Q: The target is a gamma-glutamylcyclotransferase family protein from Tianweitania sediminis: MKTVFVYGTLKAGFPFHPLALSEAQFLGTVQTAQAYPLMIAADFFGPMMLDRPGEGLVVHGELYAVKHDQLPVLDRLEDLGASGSFRTTLQVEPEGGGLRQEAIGYMKDESWLKPLHSGYLSDYQDRRFIPPWNR

The starting nanobody, numbered sequentially, is: QVQLQESGGGLEQPGGSLRLSCATSGVTFSDYIYGWYRQAPGKQRELVATFISGLRTYYADFVEGRFTISRDNAKNTVYLQMNGLRPEDTAVYYCHAYRGIFSRPDEDNYWGQGTQVTVSS

Modelled complex:
């Protein structure tokens, strides 16, 4: 099992949750142990988190246990082959603090931030995201 | 140049079966996520089934176990086996291919022209 932190369209109630995490075990709501940049960007209003710890805000999200052989499904959905799309590890903790643990997170680099539709966010709740099948 | 070509639609009786095909060319077949969508007159296009990386399938709730998405990597083709057809399944069925959540419209996001499925009442 691998522990995955999701903060965007993979969260419960967002468009990619059923496709990505329907077989995953929900472990609880968490926050990043450090600040990260999280913004809404691109013509399709996508949530973009940058691997720049110490910048932005503490980001709220969800933690899932994903079978190791199902991790490639998430990698495909997050398009790890595209320039500036990658996964990394980060520290998360229960909301309000507590024991930290390591989780996988999916990140974008600065090239994805055009056009920009928000400042730094702590909790992605924007509903303007346009799924690929509507673009 | 990328092409998605649907085939296999037609007229069927309730309870009948059809097998839709989506032949792909101009892409590395395994790099894309494939889905079947349908659009009935006056309704919005809706997801029927999707096939992610050969490891995950997802079906809309209305499918109710009647349809199966599959692929043949040697033929670069995606299929939708449709059993237990109902009049409400009447629609144009489209094949869609995209690379991921952040696919760009002009580079990594493709539609076929559609194939008509009609189930008599």
């Amino acid at each position: 099992m691998k522990t995955v932190f999701v903060y965007g369209t993979l969260k419960a109630g967002f468009p990619f949750h059923p496709l990505a995490l329907s077989e995953a075990q929900f472990l609880g709501t968490v926050q990043t142990a450090q600040a990260y940049p999280l913004m809404i960007a691109a013509d399709f209003f996508g949530p973009m988190m940058l691997d720049r710890p110490g910048e932005g805000l503490v980001v709220h999200g969800e933690l899932y246990a994903v079978k190791h052989d199902q991790l490639p499904v998430l990698d495909r959905l997050e398009d790890l082959g595209a320039s500036g799309s990658f996964r990394t590890t980060l520290q998360v903790e229960p909301e309000g603090g507590g024991l930290r643990q390591e989780a996988i997170g999916y990140m974008k680099d600065e090239s994805w931030l055009k056009p920009l539709h928000s400042g730094y966010l702590s909790d992605y709740q924007d509903r303007r995201f346009i799924p690929p099948w509507n673009r | 140049q990328v092409q998605l070509q649907e085939s296999g639609g037609g007229l069927e009786q309730p309870g009948g079966s059809l097998r839709l095909s989506c032949a792909t060319s101009g892409v590395t077949f395994s790099d894309y996520i494939y889905g079947w969508y349908r659009q009935a007159p006056g309704k919005q296009r809706e997801l029927v089934a999707t096939f992610i990386s050969g490891l995950r399938t997802y079906y809309a709730d209305f499918v109710e176990g009647r349809f199966t998405i599959s692929r043949d990597n040697a033929k670069n083709t995606v299929y939708l086996q449709m059993n237990g057809l109902r009049p409400e399944d009447t629609a144009v069925y489209y094949c869609h291919a995209y690379r991921g959540i952040f696919s760009r419209p002009d580079e990594d996001n493709y539609w076929g022209q559609g194939t008509q499925v009609t189930v008599s009442s």

A: All structures and outcomes here are computed predictions, so real binding may differ.

Q: What happens with S30L, T50S, L55G and R99L in the binder?

A: Thr50 touches target Leu19, Leu55 touches target Pro72 and Val73, Arg99 meets target Asp79 near Arg76, and Ser30 has no steady partner. The predicted effect is strongly negative. Gly55 loses its contacts, while Ser50 and Leu99 only graze the target, so reduced packing may contribute.

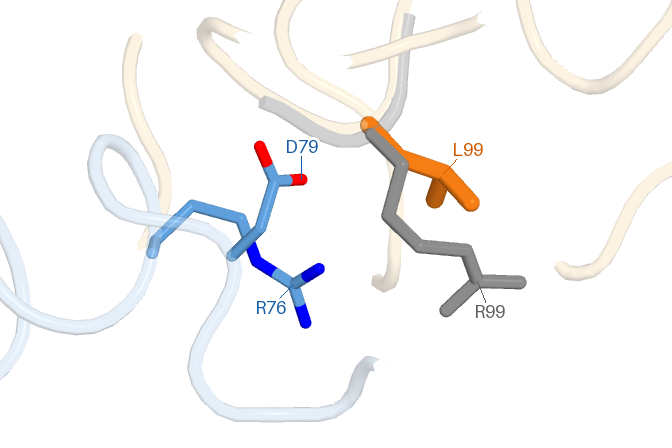
R99L beside target Arg76 and Asp79, with the old side chain gray, the new orange and target residues blue. Here and below, any dashes link polar atoms that lie close in one sampled model; a bond that most other predictions lack is treated as absent in the text.

Q: What about D31S, I52L, Y98L and F102Y?

A: Asp31's backbone hydrogen-bonds to target Arg76. Ile52 contacts target Leu19, Val73, Arg76 and Leu77; Tyr98, target Phe16, Pro132 and Trp133; and Phe102, target Phe44, Met48, Lys108 and Trp112. The modelled interface deteriorates sharply. Tyr102 gains a hydrogen bond to target Thr9, but Leu52 loses target Arg76 and Leu77, and Leu98 keeps only Pro132. The leucines probably fit these surfaces less closely.

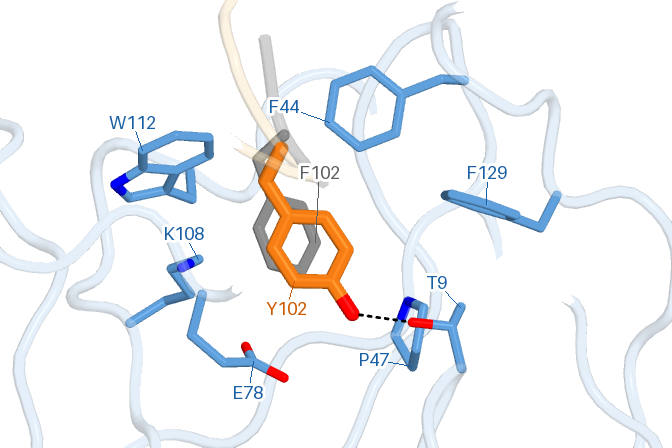
F102Y with target Thr9, Phe44 and Trp112.

Q: And D31W, I52Y, H96V and G100V?

A: Asp31 and Ile52 meet target Arg76, His96 rests on target Pro132 and Trp133, and Gly100 skims the surface. This step is predicted to be very damaging. The binder cannot be placed reliably, perhaps because the larger side chains crowd the interface.

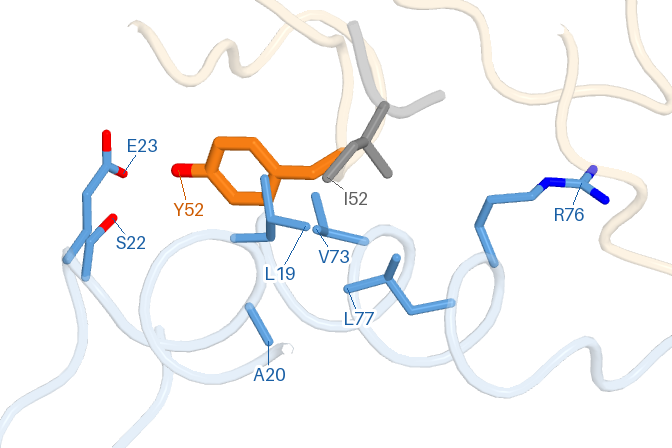
I52Y overlaid on the earlier pose, near target Leu19 and Val73.

Q: How do D31F, L55G, R99Q and F102Y fare?

A: The original residues touch target Arg76, Val73, Asp79 and Phe44, respectively. The predicted effect is negative. Phe31 keeps the backbone bond and Tyr102 adds hydrogen bonds, but Gly55 and Gln99 give up packing, which may outweigh those gains.

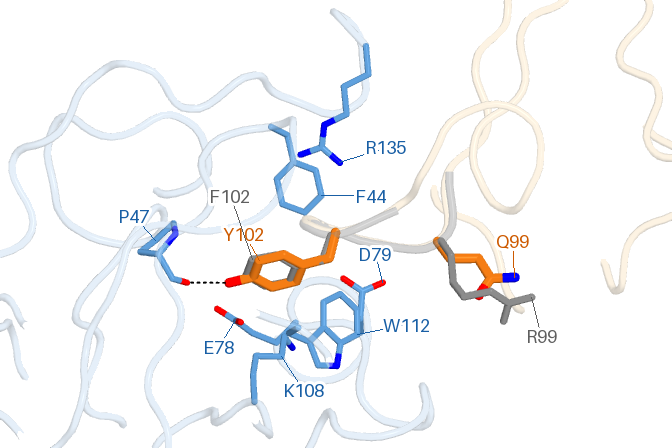
F102Y and R99Q with target Phe44, Pro47 and Asp79.

Q: What follows from S30E, L55P, Y58H and F102L?

A: Ser30 is free, Leu55 touches target Pro72 and Val73, Tyr58 covers target Pro18 and Leu19, and Phe102 meets target Phe44 and Trp112. The modelled interface improves, making this the best design so far. His58 retains its partners, although Pro55 loses contact. Leu102 keeps much of the hydrophobic packing and adds a backbone hydrogen bond to target Asp79, while Glu30 brings negative charge near target Arg76. Either could help.

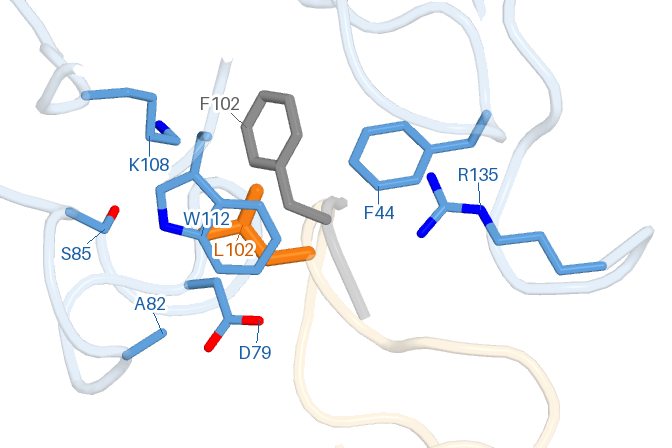
F102L with target Phe44, Asp79 and Trp112.

Q: On that design, what do I52V, S53R, Y98K and I101P do?

A: Ile52 and Ser53 touch target Val73, and Tyr98 touches target Pro132 and Trp133. Ile101 contacts target Phe16 and Phe129, its backbone bonding to target Leu77 and Arg135. The mutations are predicted to be severely damaging, and no dependable arrangement emerges. Proline lacks a backbone amide hydrogen, so it could disrupt that bonding.

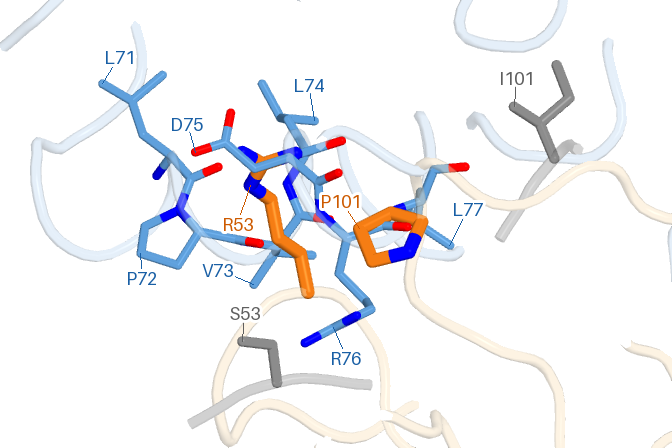
I101P and S53R overlaid on the earlier pose, near target Val73, Arg76 and Leu77.

Q: And I52P, S53E, Y98L and S103P?

A: Ile52, Ser53 and Tyr98 pack as before, and Ser103's backbone bonds to target Arg135. The predicted effect is heavily negative. The binder's placement becomes uncertain, possibly because prolines distort CDR2 and CDR3.

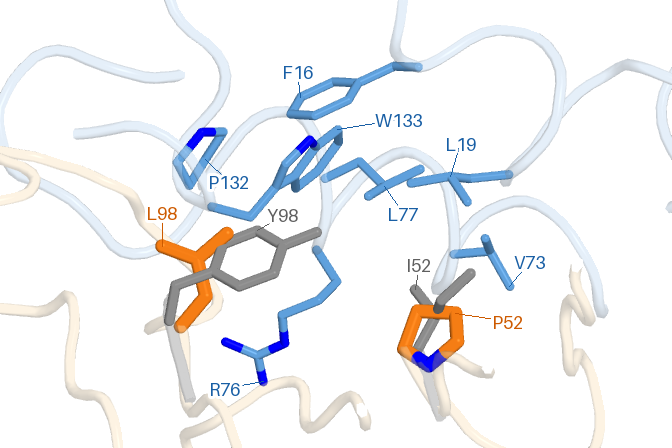
Y98L and I52P overlaid on the earlier pose, near target Leu19 and Trp133.

Q: What about D31K, S53V, R56H and I101Y?

A: Asp31 bonds to target Arg76, Ser53 touches target Val73, Arg56 forms a salt bridge with target Glu23, and Ile101 meets target Phe16 and Phe129. This step is predicted to be advantageous and is carried forward. Val53 spreads across target Pro72, Val73 and Arg76, and His56 trades the salt bridge for a hydrogen bond to target Asp69's backbone. Tyr101 keeps the backbone bonds and reaches target Phe44, Pro47 and Met48. Broader packing plausibly helps, though no mutation is isolated.

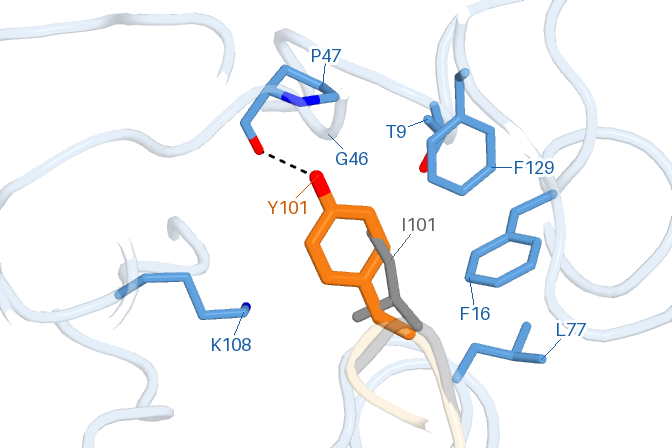
I101Y with target Phe16, Pro47 and Phe129.

Q: From there, how do H96S, Y101S, L102M and S103A fare?

A: His96 touches target Trp133, Tyr101 packs broadly, and the backbones of Leu102 and Ser103 bond to target Asp79 and Arg135. The modelled interface deteriorates greatly. Ser96 loses contact, Ser101 keeps its backbone bonds but packs only against target Phe16, and Met102 drops the Asp79 bond. Ala103 retains its bond. Replacing rings with small serines probably leaves gaps.

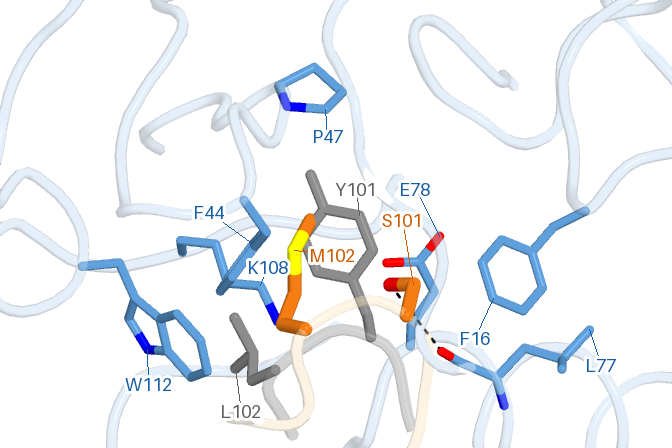
Y101S and L102M with target Phe16, Phe44 and Trp112.

Q: What happens with Y32R, I52T, G100D and Y101N?

A: Tyr32 and Gly100 brush target Arg76, Ile52 now hydrogen-bonds to it through the backbone, and Tyr101 lies among target phenylalanines. The predicted effect is strongly negative, with no trustworthy placement. Polar replacements may suit these largely hydrophobic surfaces poorly.

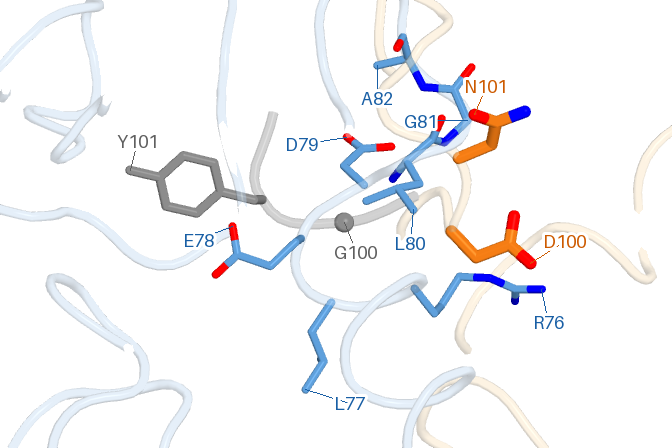
Y101N and G100D overlaid on the earlier pose, near target Leu77, Glu78 and Asp79.

Q: And I52V, G100F, Y101F and S103G?

A: Ile52, Gly100 and Tyr101 adjoin target Leu77, and Ser103 bonds to target Arg135. The combination is predicted to be highly damaging. Its contacts are unresolved, but phenylalanine may not fit where glycine sits.

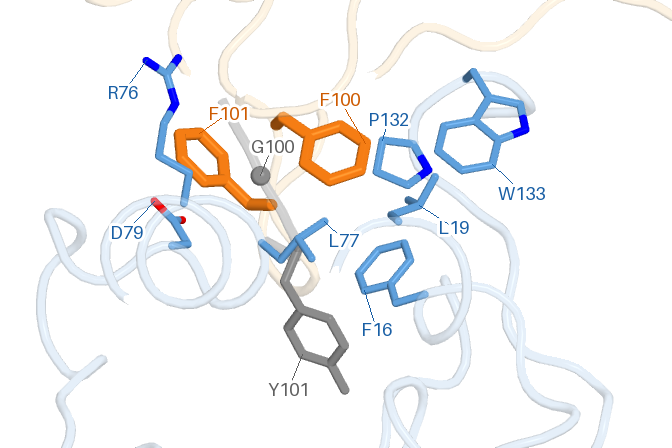
Y101F and G100F with target Phe16, Leu77 and Pro132.

Q: What do I33Q, I52Q, G100I and L102D do?

A: Ile33 and Ile52 lie against target Arg76 and Leu77, with Gly100 nearby, and Leu102 contacts target Asp79, Lys108 and Trp112. The modelled interface deteriorates severely, leaving no reliable pose. Lost hydrophobic packing and repulsion between binder Asp102 and target Asp79 are possible causes.

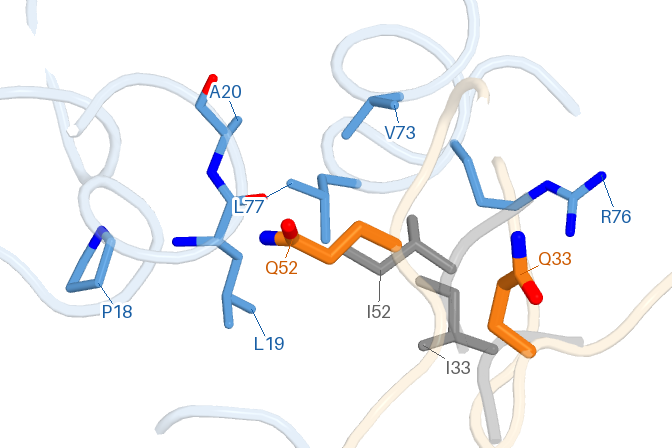
I52Q and I33Q overlaid on the earlier pose, near target Leu19, Arg76 and Leu77.

Q: How about H58T, R99Y, Y101M and L102V?

A: His58 hydrogen-bonds to target Pro18, Arg99 forms a salt bridge with target Asp79, Tyr101 bonds to target Pro47, and Leu102 touches target Lys108. The predicted effect is very negative. All those interactions disappear, and Tyr99's new hydrogen bonds to the backbone of target Leu80 and Ala82 apparently cannot compensate.

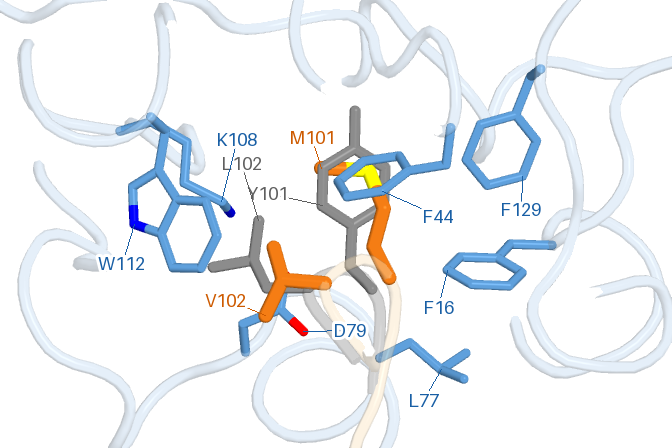
Y101M and L102V with target Phe44, Asp79 and Lys108.

Q: What do I52Y, R99H, Y101W and L102I do?

A: Ile52 meets the target's helices, Arg99 and Leu102 engage target Asp79, and Tyr101 reaches target Pro47. The mutations are predicted to be very damaging and are not kept. The pose is uncertain, and the larger rings may not fit.

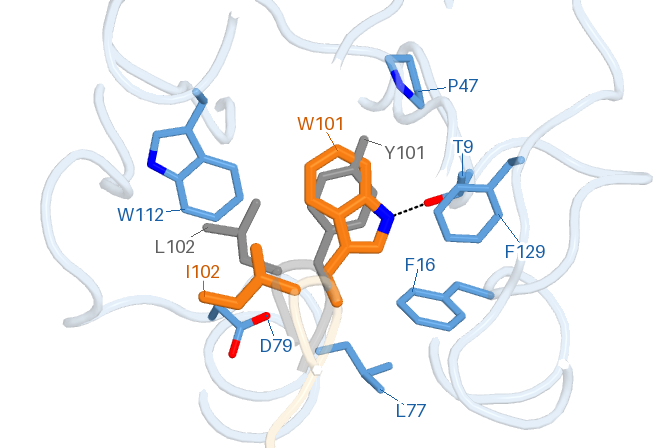
Y101W and L102I with target Phe16, Asp79 and Trp112.

Q: What comes of I33T, Y34T, Y101I and D106G?

A: Ile33 touches target Arg76 and Leu77, Tyr101 packs broadly, and Tyr34 and Asp106 lack steady partners. This step is predicted to be advantageous, giving a new best design so far. Thr33 and Ile101 pack less, though Ile101 preserves the backbone bonds. Binder Tyr32 gains a backbone bond to target Arg76, and Leu102 picks up target Phe44. The loops may settle better, but the contacts do not clearly explain the gain.

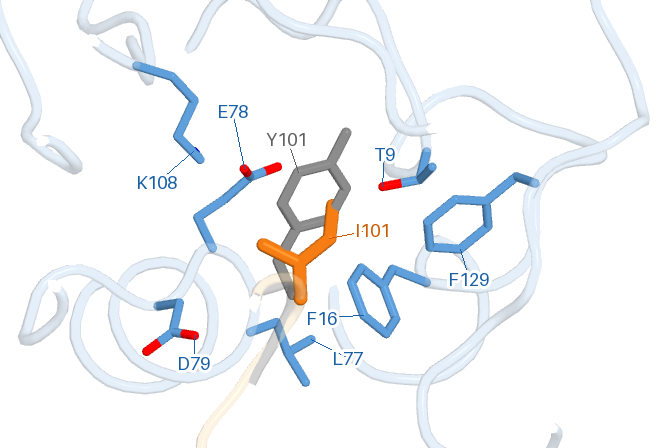
Y101I with target Phe16, Leu77 and Phe129.

Q: And I52N, H96K, I101E and R104F on that design?

A: Ile52 meets the target's helices, His96 touches target Trp133, Ile101 contacts target Phe16, Leu77, Glu78 and Phe129, and Arg104 grazes target Trp112. The modelled interface deteriorates drastically, with no credible placement. Burying polar or charged groups at hydrophobic positions may be responsible.

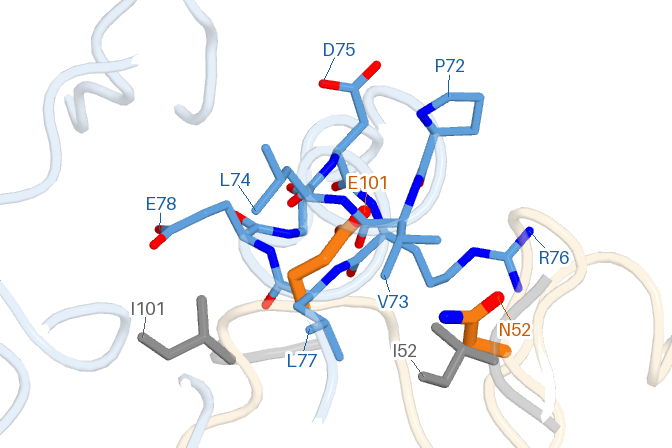
I101E and I52N overlaid on the earlier pose, near target Val73, Leu77 and Glu78.

Q: Which design is best overall?

A: It carries S30E, D31K, I33T, Y34T, S53V, L55P, R56H, Y58H, F102L and D106G, with position 101 back at isoleucine. Its interface is confidently modelled and predicted to be far better than the starting one. Its sequence is: QVQLQESGGGLEQPGGSLRLSCATSGVTFEKYTTGWYRQAPGKQRELVATFIVGPHTHYADFVEGRFTISRDNAKNTVYLQMNGLRPEDTAVYYCHAYRGILSRPGEDNYWGQGTQVTVSS

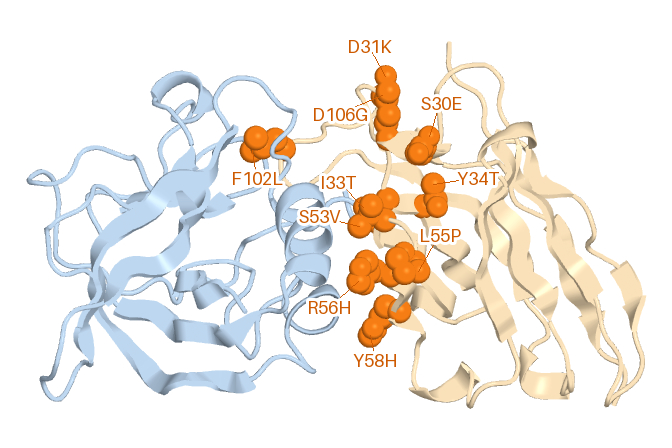
The final complex, with the target pale blue, the binder pale orange and changed side chains as orange spheres.

Q: What does this target want from a binder?

A: The predictions favor hydrophobic CDR3 residues, isoleucine or tyrosine at 101 and leucine at 102, with backbone bonds from positions 101 to 103 to target Leu77, Asp79 and Arg135. Binder Arg99 pairs with target Asp79, while binder Tyr37, His96, Tyr98 and Trp111 set rings against target Trp133. In CDR2, Ile52 and Val53 supply branched hydrophobic packing against the target's helices, and His56 and His58 add hydrogen bonds.

The predictions disfavor replacing Ile52, enlarging Gly100, removing Tyr98's ring, or putting proline, small polar or acidic residues at 101. Because the mutations come in groups, these individual preferences remain inferences.